# Substitutions in a nanobody designed against adenine phosphoribosyltransferase

The target is adenine phosphoribosyltransferase from Desulforamulus reducens: MDFSSKIRLIKDFPKPGINFRDITTLLQDAKAFKQAVDAMVGLCKDFDVDVIACPEARGFVLGAPMAYAMGKGLVLLRKPGKLPGKAVSHSYQLEYGMDSLEVHEGAILPGHKVLLVDDVLATGGTVAAGVELIKKTGGEVVGIAFLIELLGLNARDKLGNYPVVTLLQLDA

The starting nanobody, numbered sequentially along its chain: EVQLVESGGGLVQPGRSLTLSCAASGFTFSDYTMGWYRQAPGKQRELVAAIYGENIIYADSVKGRFTISRDNAKNSIYLQMNSLRPEDTALYYCAAYDYDKGTNYWGQGTQVTVSS

Computed backbone of the complex, before any changes:
């Protein structure tokens, strides 16, 4: 299936100069969505995974069905204040200041083999922060999976030697 | 002050069982991920099992043979080791994972030797 035909390009959203890849058309197509999830699971078949972690908000829409299909638990990475109870936090630098990601204490155990899933690999900043957060729990990132990789942004350089799989490679 | 004291190690024949215990103090026990690690001579220390609430992980080499359990009232964890093999011979450490520091507190270890 040509998944790229189900991805809209929205220029200058949310800010001037940003080419936003809107995946909602793919999500709304039952056949395309199922096949995309199944294909992403296939790309990850050789990873030895204990749990799947995904950041909010669009990472959830791929991480959850992948975790279900793979028979794995799902672990949510959220912005500060969204997770009730005790959380592990990691702060990271943005162009406009600092942001943070959080995960519940005990959701990832030391030695857990973690697959990190998100929708789009752009500059790699959010996913690199996710990797550092998982490491702080004592978990081991064994793979990183995206629906879309935006080419030309050198995002893989930020991810070091971690295995990265992407279903679609599109221009930034 | 965090203290972790292991006990129950010893010399056993292959195919036999042992139970390790770890008594903990100096922290709010129920808030910590607790675990067992082991180190064989010339090898790196490796995870055996870890537990937080009902969330449990086992190393592949011990799945189906070892069981970790936790008693919050006694501030203790246990490792039931069944069907022991010579490859299980190691110094076994109790650990408490400190999420703020991203590292374990360690006990002194208890030796398990599986030999004929």
């Amino acid at each position: 299936m040509d998944f790229s035909s189900k991805i809209r390009l929205i220029k200058d959203f949310p800010k001037p100069g940003i080419n936003f890849r809107d995946i909602t058309t793919l999500l709304q197509d039952a056949k395309a969505f199922k096949q995309a999830v199944d294909a992403m699971v296939g790309l990850c078949k050789d990873f030895d995974v204990d749990v799947i972690a995904c950041p909010e908000a669009r990472g959830f829409v791929l991480g959850a069905p992948m975790a279900y299909a793979m028979g794995k638990g799902l672990v949510l990475l959220r912005k500060p204040g969204k997770l009730p109870g005790k959380a592990v936090s990691h702060s990271y630098q943005l162009e406009y200041g600092m942001d943070s990601l959080e995960v519940h204490e005990g959701a990832i155990l030391p030695g857990h083999k973690v697959l990190l899933v998100d929708d789009v690999l752009a500059t790699g900043g959010t996913v690199a922060a996710g990797v550092e957060l998982i490491k702080k729990t004592g978990g081991e990132v064994v793979g990183i999976a995206f629906l879309i990789e935006l080419l030309g942004l050198n995002a893989r350089d930020k991810l070091g030697n971690y295995p990265v799989v992407t279903l679609l490679q599109l221009d930034a | 002050e965090v203290q972790l004291v292991e006990s129950g190690g010893g010399l056993v024949q292959p195919g036999r069982s042992l139970t390790l215990s770890c008594a903990a103090s100096g922290f709010t026990f129920s808030d910590y991920t607790m675990g067992w690690y082991r180190q064989a001579p010339g090898k790196q220390r490796e995870l055996v099992a870890a537990i937080y609430g009902e969330n449990i992980i086992y190393a592949d080499s011990v799945k189906g043979r070892f069981t970790i359990s936790r008693d919050n009232a006694k501030n203790s964890i246990y490792l039931q080791m069944n069907s022991l093999r010579p490859e299980d011979t190691a110094l076994y450490y109790c650990a408490a994972y400190d999420y703020d520091k991203g590292t374990n507190y360690w006990g002194q270890g208890t030796q398990v030797t599986v030999s004929s």

The structures and effects described here all come from a structural model, so they are plausible predictions that no measurement has verified.

Step 1. With the starting design as the baseline, what does Y52L in the binder's CDR2 do? Prediction: Predicted affinity is far lower. Y52 rests against target E105 and G106, and with leucine there the nanobody has no reliable placement. Glycine leaves its backbone exposed, and a flat ring probably covers such a surface better than a shorter, branched side chain can. Y52 stays.

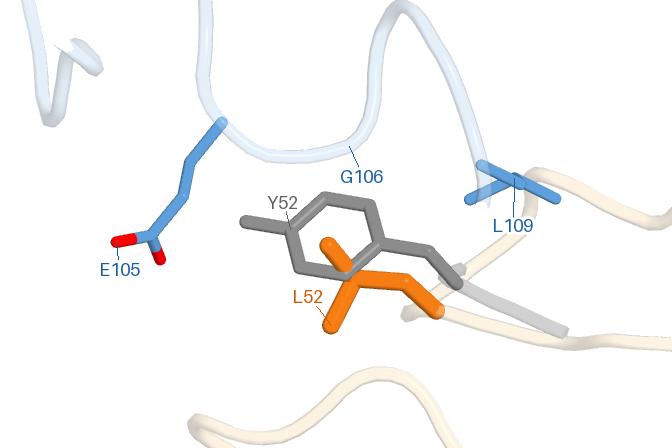
Y52L beside target E105, G106 and L109, with the old side chain in gray, the new one in orange and the target's residues in blue. Here and below, any dashes link polar atoms that lie close in one sampled model; some don't hold up in repeat predictions, and the text doesn't count them.

Step 2. How does the same exchange fare in CDR3, as Y99L? Prediction: It is predicted to diminish binding. Binder Y99 contacts target V88, E105 and T137 and hydrogen bonds to the backbone of G106. The variant's position is uncertain, but leucine has neither the ring nor the hydroxyl, which suggests that hydrophobic character alone is not enough here. The baseline is unchanged.

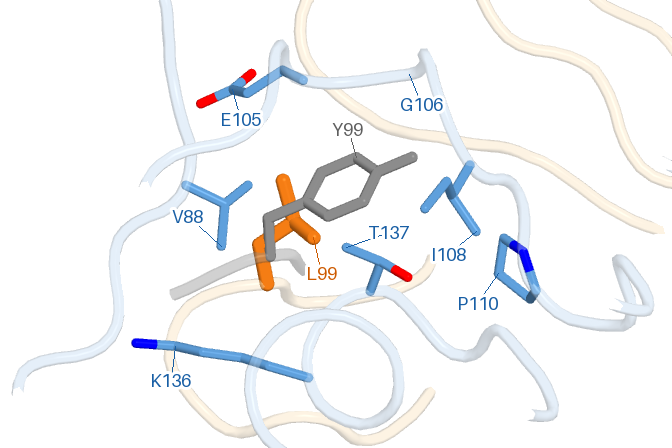
Y99L among target V88, E105, G106 and T137.

Step 3. What about Y99R, which offers a long, positive side chain? Prediction: Predicted binding is much weaker. Arginine could in principle pair with target E105 or hydrogen bond to G106, yet no dependable complex emerges. Its flexible, charged chain may be a poor replacement for a rigid ring against target V88 and T137. Tyrosine is retained.

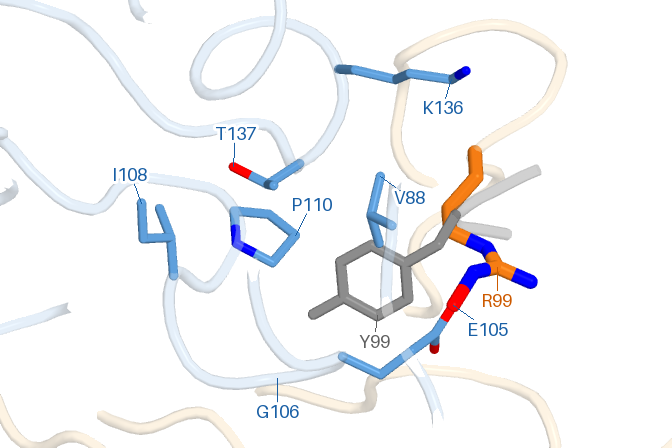
Y99R with target V88, E105, G106 and T137 around it.

Step 4. What follows from T33A in CDR1? Prediction: The substitution is predicted to boost binding. Alanine sits against target P110 just as threonine does, while binder Y52 gains contact with target L109 and binder Y99 now packs against target G106. Trimming the branched side chain plausibly lets the neighboring loops settle closer to the target. T33A joins the baseline.

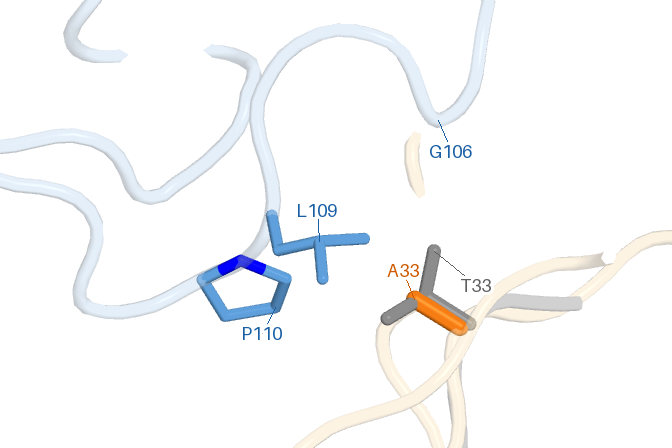
T33A near target G106, L109 and P110.

Step 5. What happens when N55R and I57L in CDR2 come together with G102P and N104D in CDR3? Prediction: The set is predicted to be strongly deleterious. In the baseline, binder N55 hydrogen bonds to the target's G106 backbone and touches L109, while binder I57 lies against target D50, L109 and H112. Binder G102 only grazes target K136, and binder N104 has no consistent partner. The variant cannot be placed with confidence. Proline might distort CDR3, but any of the four substitutions could be responsible, and none is kept.

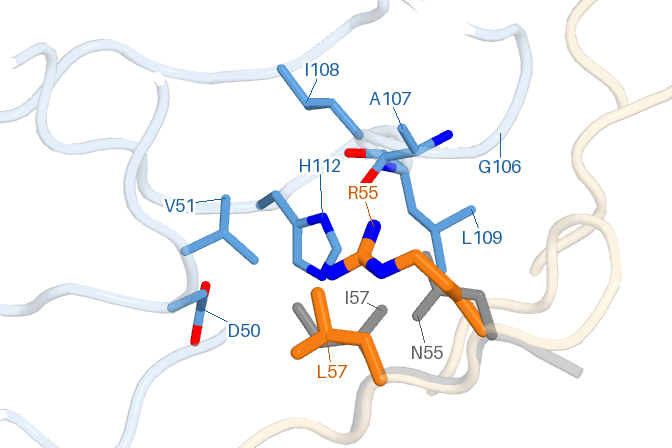
N55R and I57L laid onto the baseline's pose, near target D50, G106, L109 and H112.

Step 6. How does N55H do on its own? Prediction: Predicted affinity is lower. Asparagine's compact amide reaches the backbone of target G106 while fitting beside L109. Histidine can also form hydrogen bonds, but its ring may present them at a less suitable angle, though the variant's geometry is too uncertain to confirm this. The baseline keeps N55.

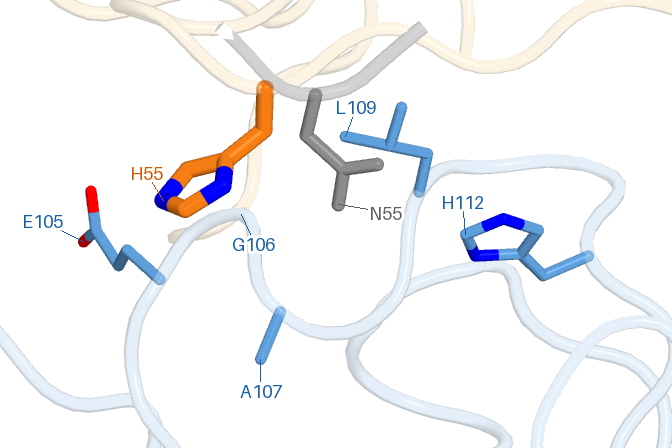
N55H alongside target G106, A107 and L109.

Step 7. Does D100S in CDR3 change the picture? Prediction: It is predicted to be about neutral. Binder D100 puts a negative charge close to the likewise negative E105 of the target. Serine removes that charge but makes no lasting contact of its own, so relieving the repulsion seems to be worth little by itself. The substitution is not carried forward.

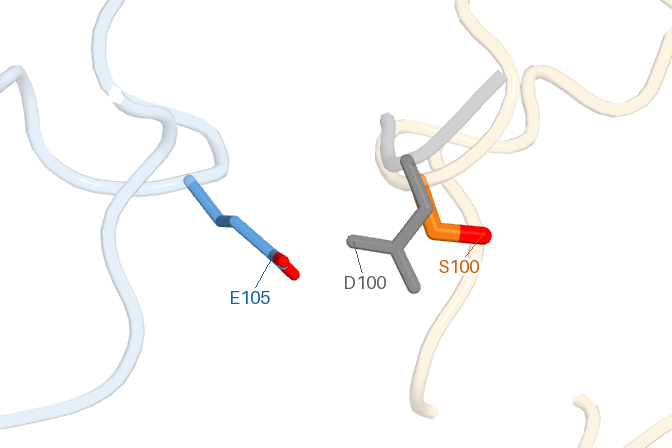
D100S and target E105.

Step 8. What comes of combining A33Q, Y52V, I57L and N104L, spread over all three CDRs? Prediction: Predicted binding is far weaker, and the binder finds no well-defined position. Glutamine adds bulk where binder A33 meets target P110, and valine removes the ring that covers target E105, G106 and L109. Steps 1 and 4 make both reasonable suspects, although their effects cannot be separated from those of the two leucines. The baseline stands.

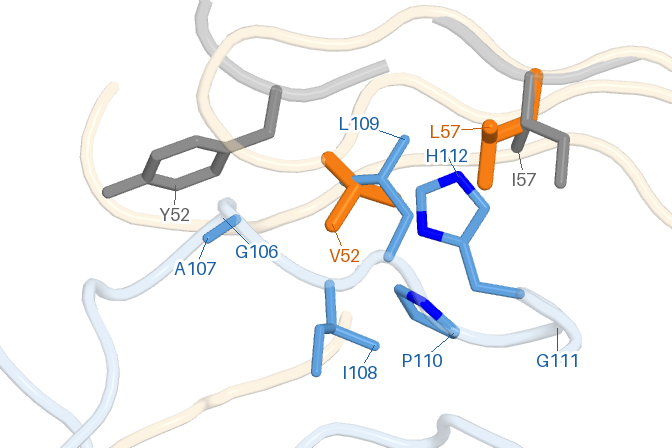
I57L and Y52V superimposed on the baseline's pose, with target G106, L109, G111 and H112.

Step 9. Suppose Y52V, N55R and I57L in CDR2 are joined by Y97K in CDR3: what then? Prediction: Together they are predicted to diminish binding sharply. Binder Y97 lies across target P110, K136, T137 and G138 and hydrogen bonds to the backbones of K136 and G138. Lysine gives up the ring and could bring a positive charge close to target K136. With two tyrosines lost among four substitutions and no trustworthy structure, the cause remains open. All four are set aside.

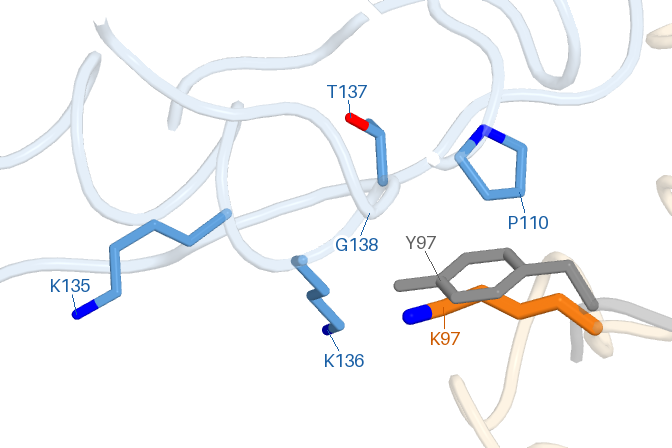
Y97K laid onto the baseline's pose, by target P110, K136, T137 and G138.

Step 10. What is the effect of Y97L alone? Prediction: Predicted affinity is much lower, with no settled arrangement of the two proteins. Leucine is hydrophobic, but its side chain cannot hydrogen bond to the backbone of target K136 and G138, and it offers no flat face to P110. This single substitution shows that position 97 matters in the model, without telling the ring's role from the hydroxyl's. Y97 remains.

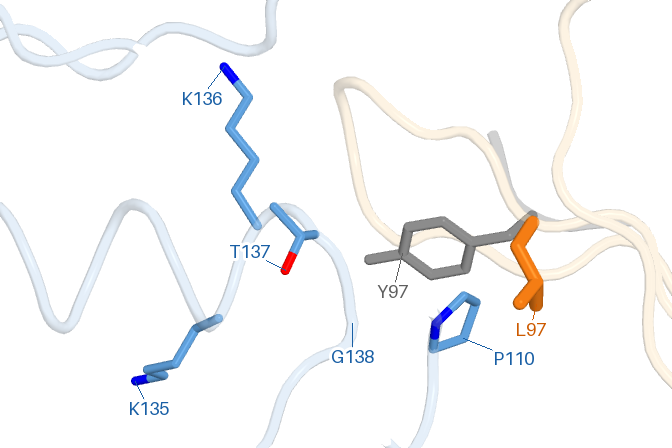
Y97L overlaid on the baseline's pose, next to target P110, K136, T137 and G138.

Step 11. How does the binder respond to Y52S, N55H, Y97D and D100E together? Prediction: This combination is predicted to be highly deleterious, and its placement on the target is unresolved. It strips the rings that cover target G106 and P110, repeats the histidine of step 6 and keeps a negative charge at the position nearest to pairing unfavorably with target E105. Several losses probably add up. The baseline carries on as before.

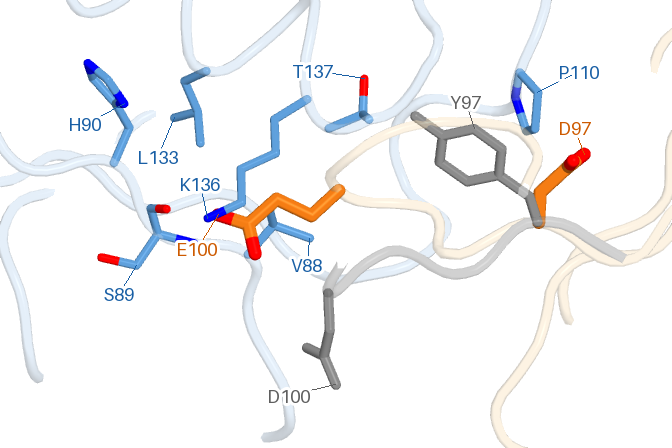
Y97D and D100E laid onto the baseline's pose, with target V88, P110, K136 and T137.

Step 12. What if A50W, N55Y, I57F and G102W bring four aromatic rings into CDR2 and CDR3? Prediction: Predicted binding is much weaker. Binder A50 already touches target L109, as do binder N55 and I57, so enlarging all three may crowd the same spot. The amide that bonds to target G106 also disappears. Crowding is only an inference, since the model yields no convincing complex, and the set is dropped.

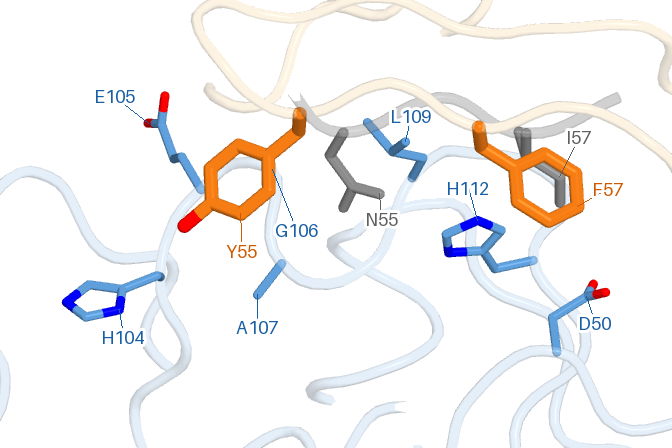
N55Y and I57F near target D50, G106, L109 and H112.

Step 13. Where do N55R and I57L lead in the company of D100Q and G102V? Prediction: Predicted affinity is higher. Binder Q100 replaces the repulsion from target E105 with a hydrogen bond to it, and adds another to the backbone of target A87. Binder V102 packs against target K136, which glycine hardly reaches. In CDR2, R55 keeps the bond to target G106 but loses L109, while L57 trades target D50 and L109 for G111 and still touches H112. The same CDR2 pair appears in step 5, so the differences in CDR3 likely explain the reversal, though no single substitution can take the credit. All four enter the baseline.

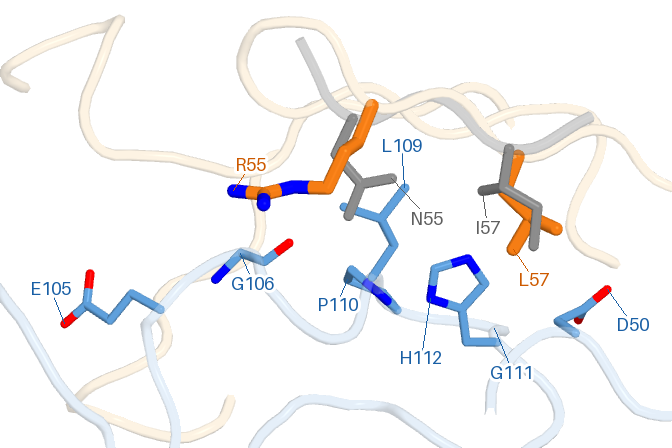
I57L and N55R beside target G106, L109, G111 and H112.

Step 14. On this baseline, what does Y99K do? Prediction: It is predicted to diminish binding greatly, leaving the nanobody without a clear docking position. Binder Y99 now packs against target V88, E105, G106 and T137 and hydrogen bonds to the backbones of both G106 and I108. As with arginine, a possible attraction to target E105 apparently cannot make up for that network. Y99 is kept.

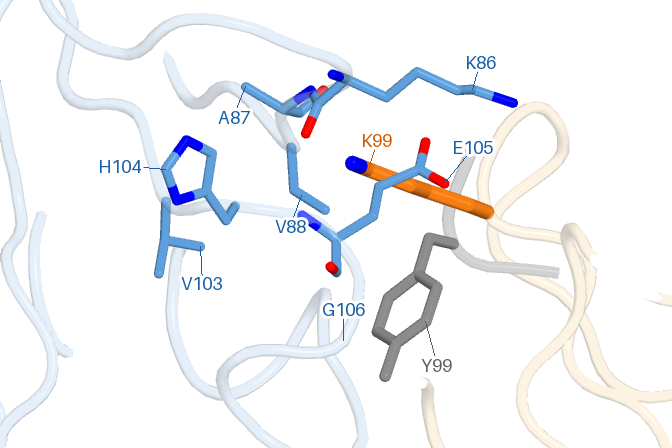
Y99K superimposed on the baseline's pose, near target V88, E105 and G106.

Step 15. What happens when R55N returns asparagine to CDR2? Prediction: Predicted binding is stronger. Arginine's only contact is a hydrogen bond to the backbone of target G106, whereas asparagine bonds to both G106 and A107 and rests on L109. Two contacts lapse elsewhere, binder L47 with target G111 and binder Y52 with target L109, but the short amide's closer fit appears to outweigh them. N55 goes into the baseline. The comparison also implies that N55R was a passenger in step 13, carried by its companions.

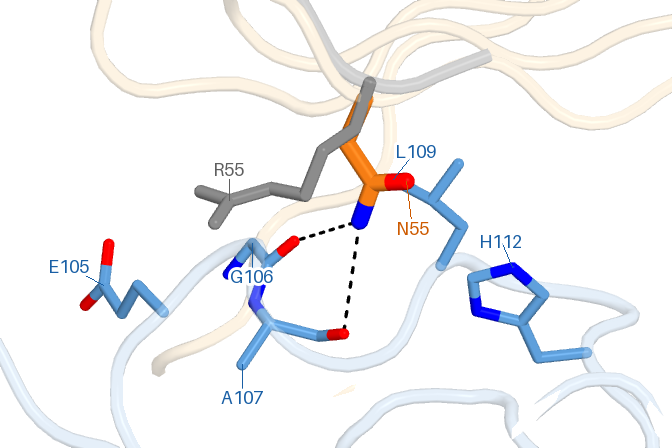
R55N with target G106, A107 and L109.

Step 16. How does a negative charge fare in CDR3, as Y99E? Prediction: Predicted affinity is far lower, and no reliable binding mode is found. Glutamate lacks the ring that meets target V88 and T137, and when charged it cannot donate a hydrogen bond to the backbone. It may also be repelled by target E105. The baseline holds.

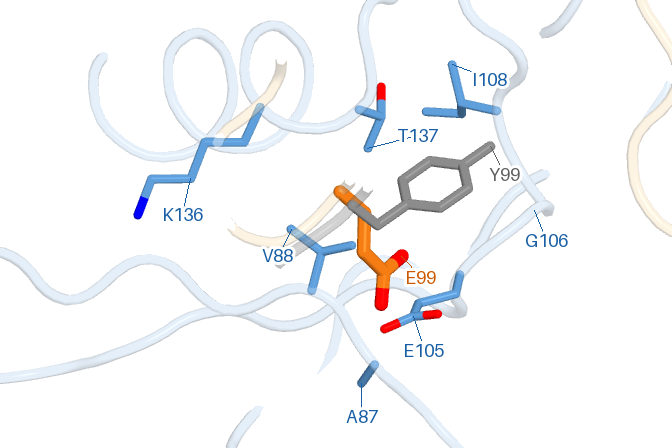
Y99E laid onto the baseline's pose, among target V88, E105, G106, I108 and T137.

Step 17. What does L57M in CDR2 bring? Prediction: The substitution is predicted to be deleterious. Methionine keeps the contact with target H112 and exchanges G111 for L109, while binder L47 picks up target G111. These contacts do not explain the decline, though ordering a more flexible side chain may carry a cost. L57 stays.

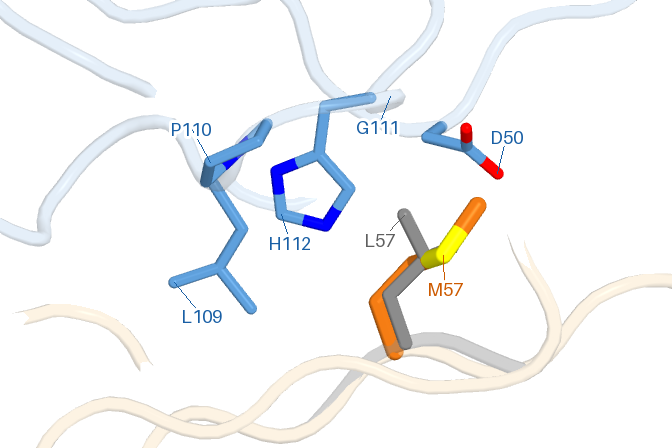
L57M close to target L109, G111 and H112.

The best design overall is the baseline reached in step 15. It differs from the start by T33A, I57L, D100Q and G102V, its modelled interface is confident, and its predicted affinity is far higher.

Final sequence: EVQLVESGGGLVQPGRSLTLSCAASGFTFSDYAMGWYRQAPGKQRELVAAIYGENILYADSVKGRFTISRDNAKNSIYLQMNSLRPEDTALYYCAAYDYQKVTNYWGQGTQVTVSS

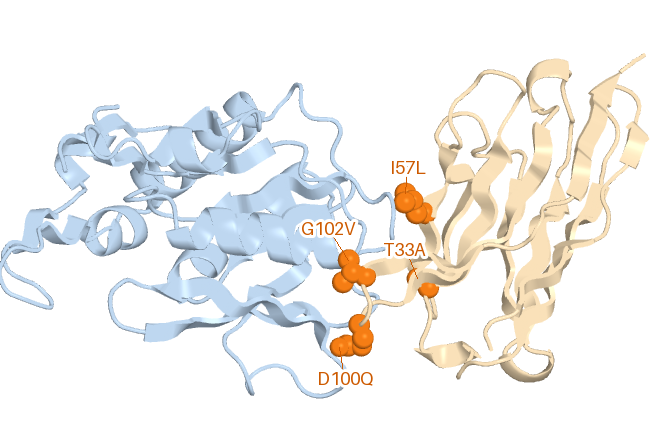
The whole final complex, with the target in pale blue, the binder in pale orange and the side chains that differ from the start as orange spheres.

What does this target want from a binder? The predictions favor one that covers the target loop from E105 to H112 and the nearby stretch from K136 to G138, making hydrogen bonds to their exposed backbone. Three binder tyrosines carry the interface. Y52 lies over target E105 and G106, Y97 spans P110 and the backbone of K136 and G138, and Y99 packs against V88 and T137 while bonding to G106 and I108. Leucine lowers predicted affinity at all three, as does either charge at position 99.

Around these rings, the predictions favor modest side chains on the binder: alanine over threonine at 33 against target P110, asparagine over histidine or arginine at 55 against the backbone of G106 and A107, and leucine over methionine at 57 beside H112. A neutral amide at 100 that bonds to target E105 and A87 also looks useful, as does valine at 102 against target K136, although these two are supported only as part of a group. Binder D31 forms a salt bridge with target K86 and binder D60 sits near the like charge of target D48, but neither position is tested. Above all, the predictions argue against replacing the tyrosines and, more tentatively, against piling bulky aromatic residues around target L109.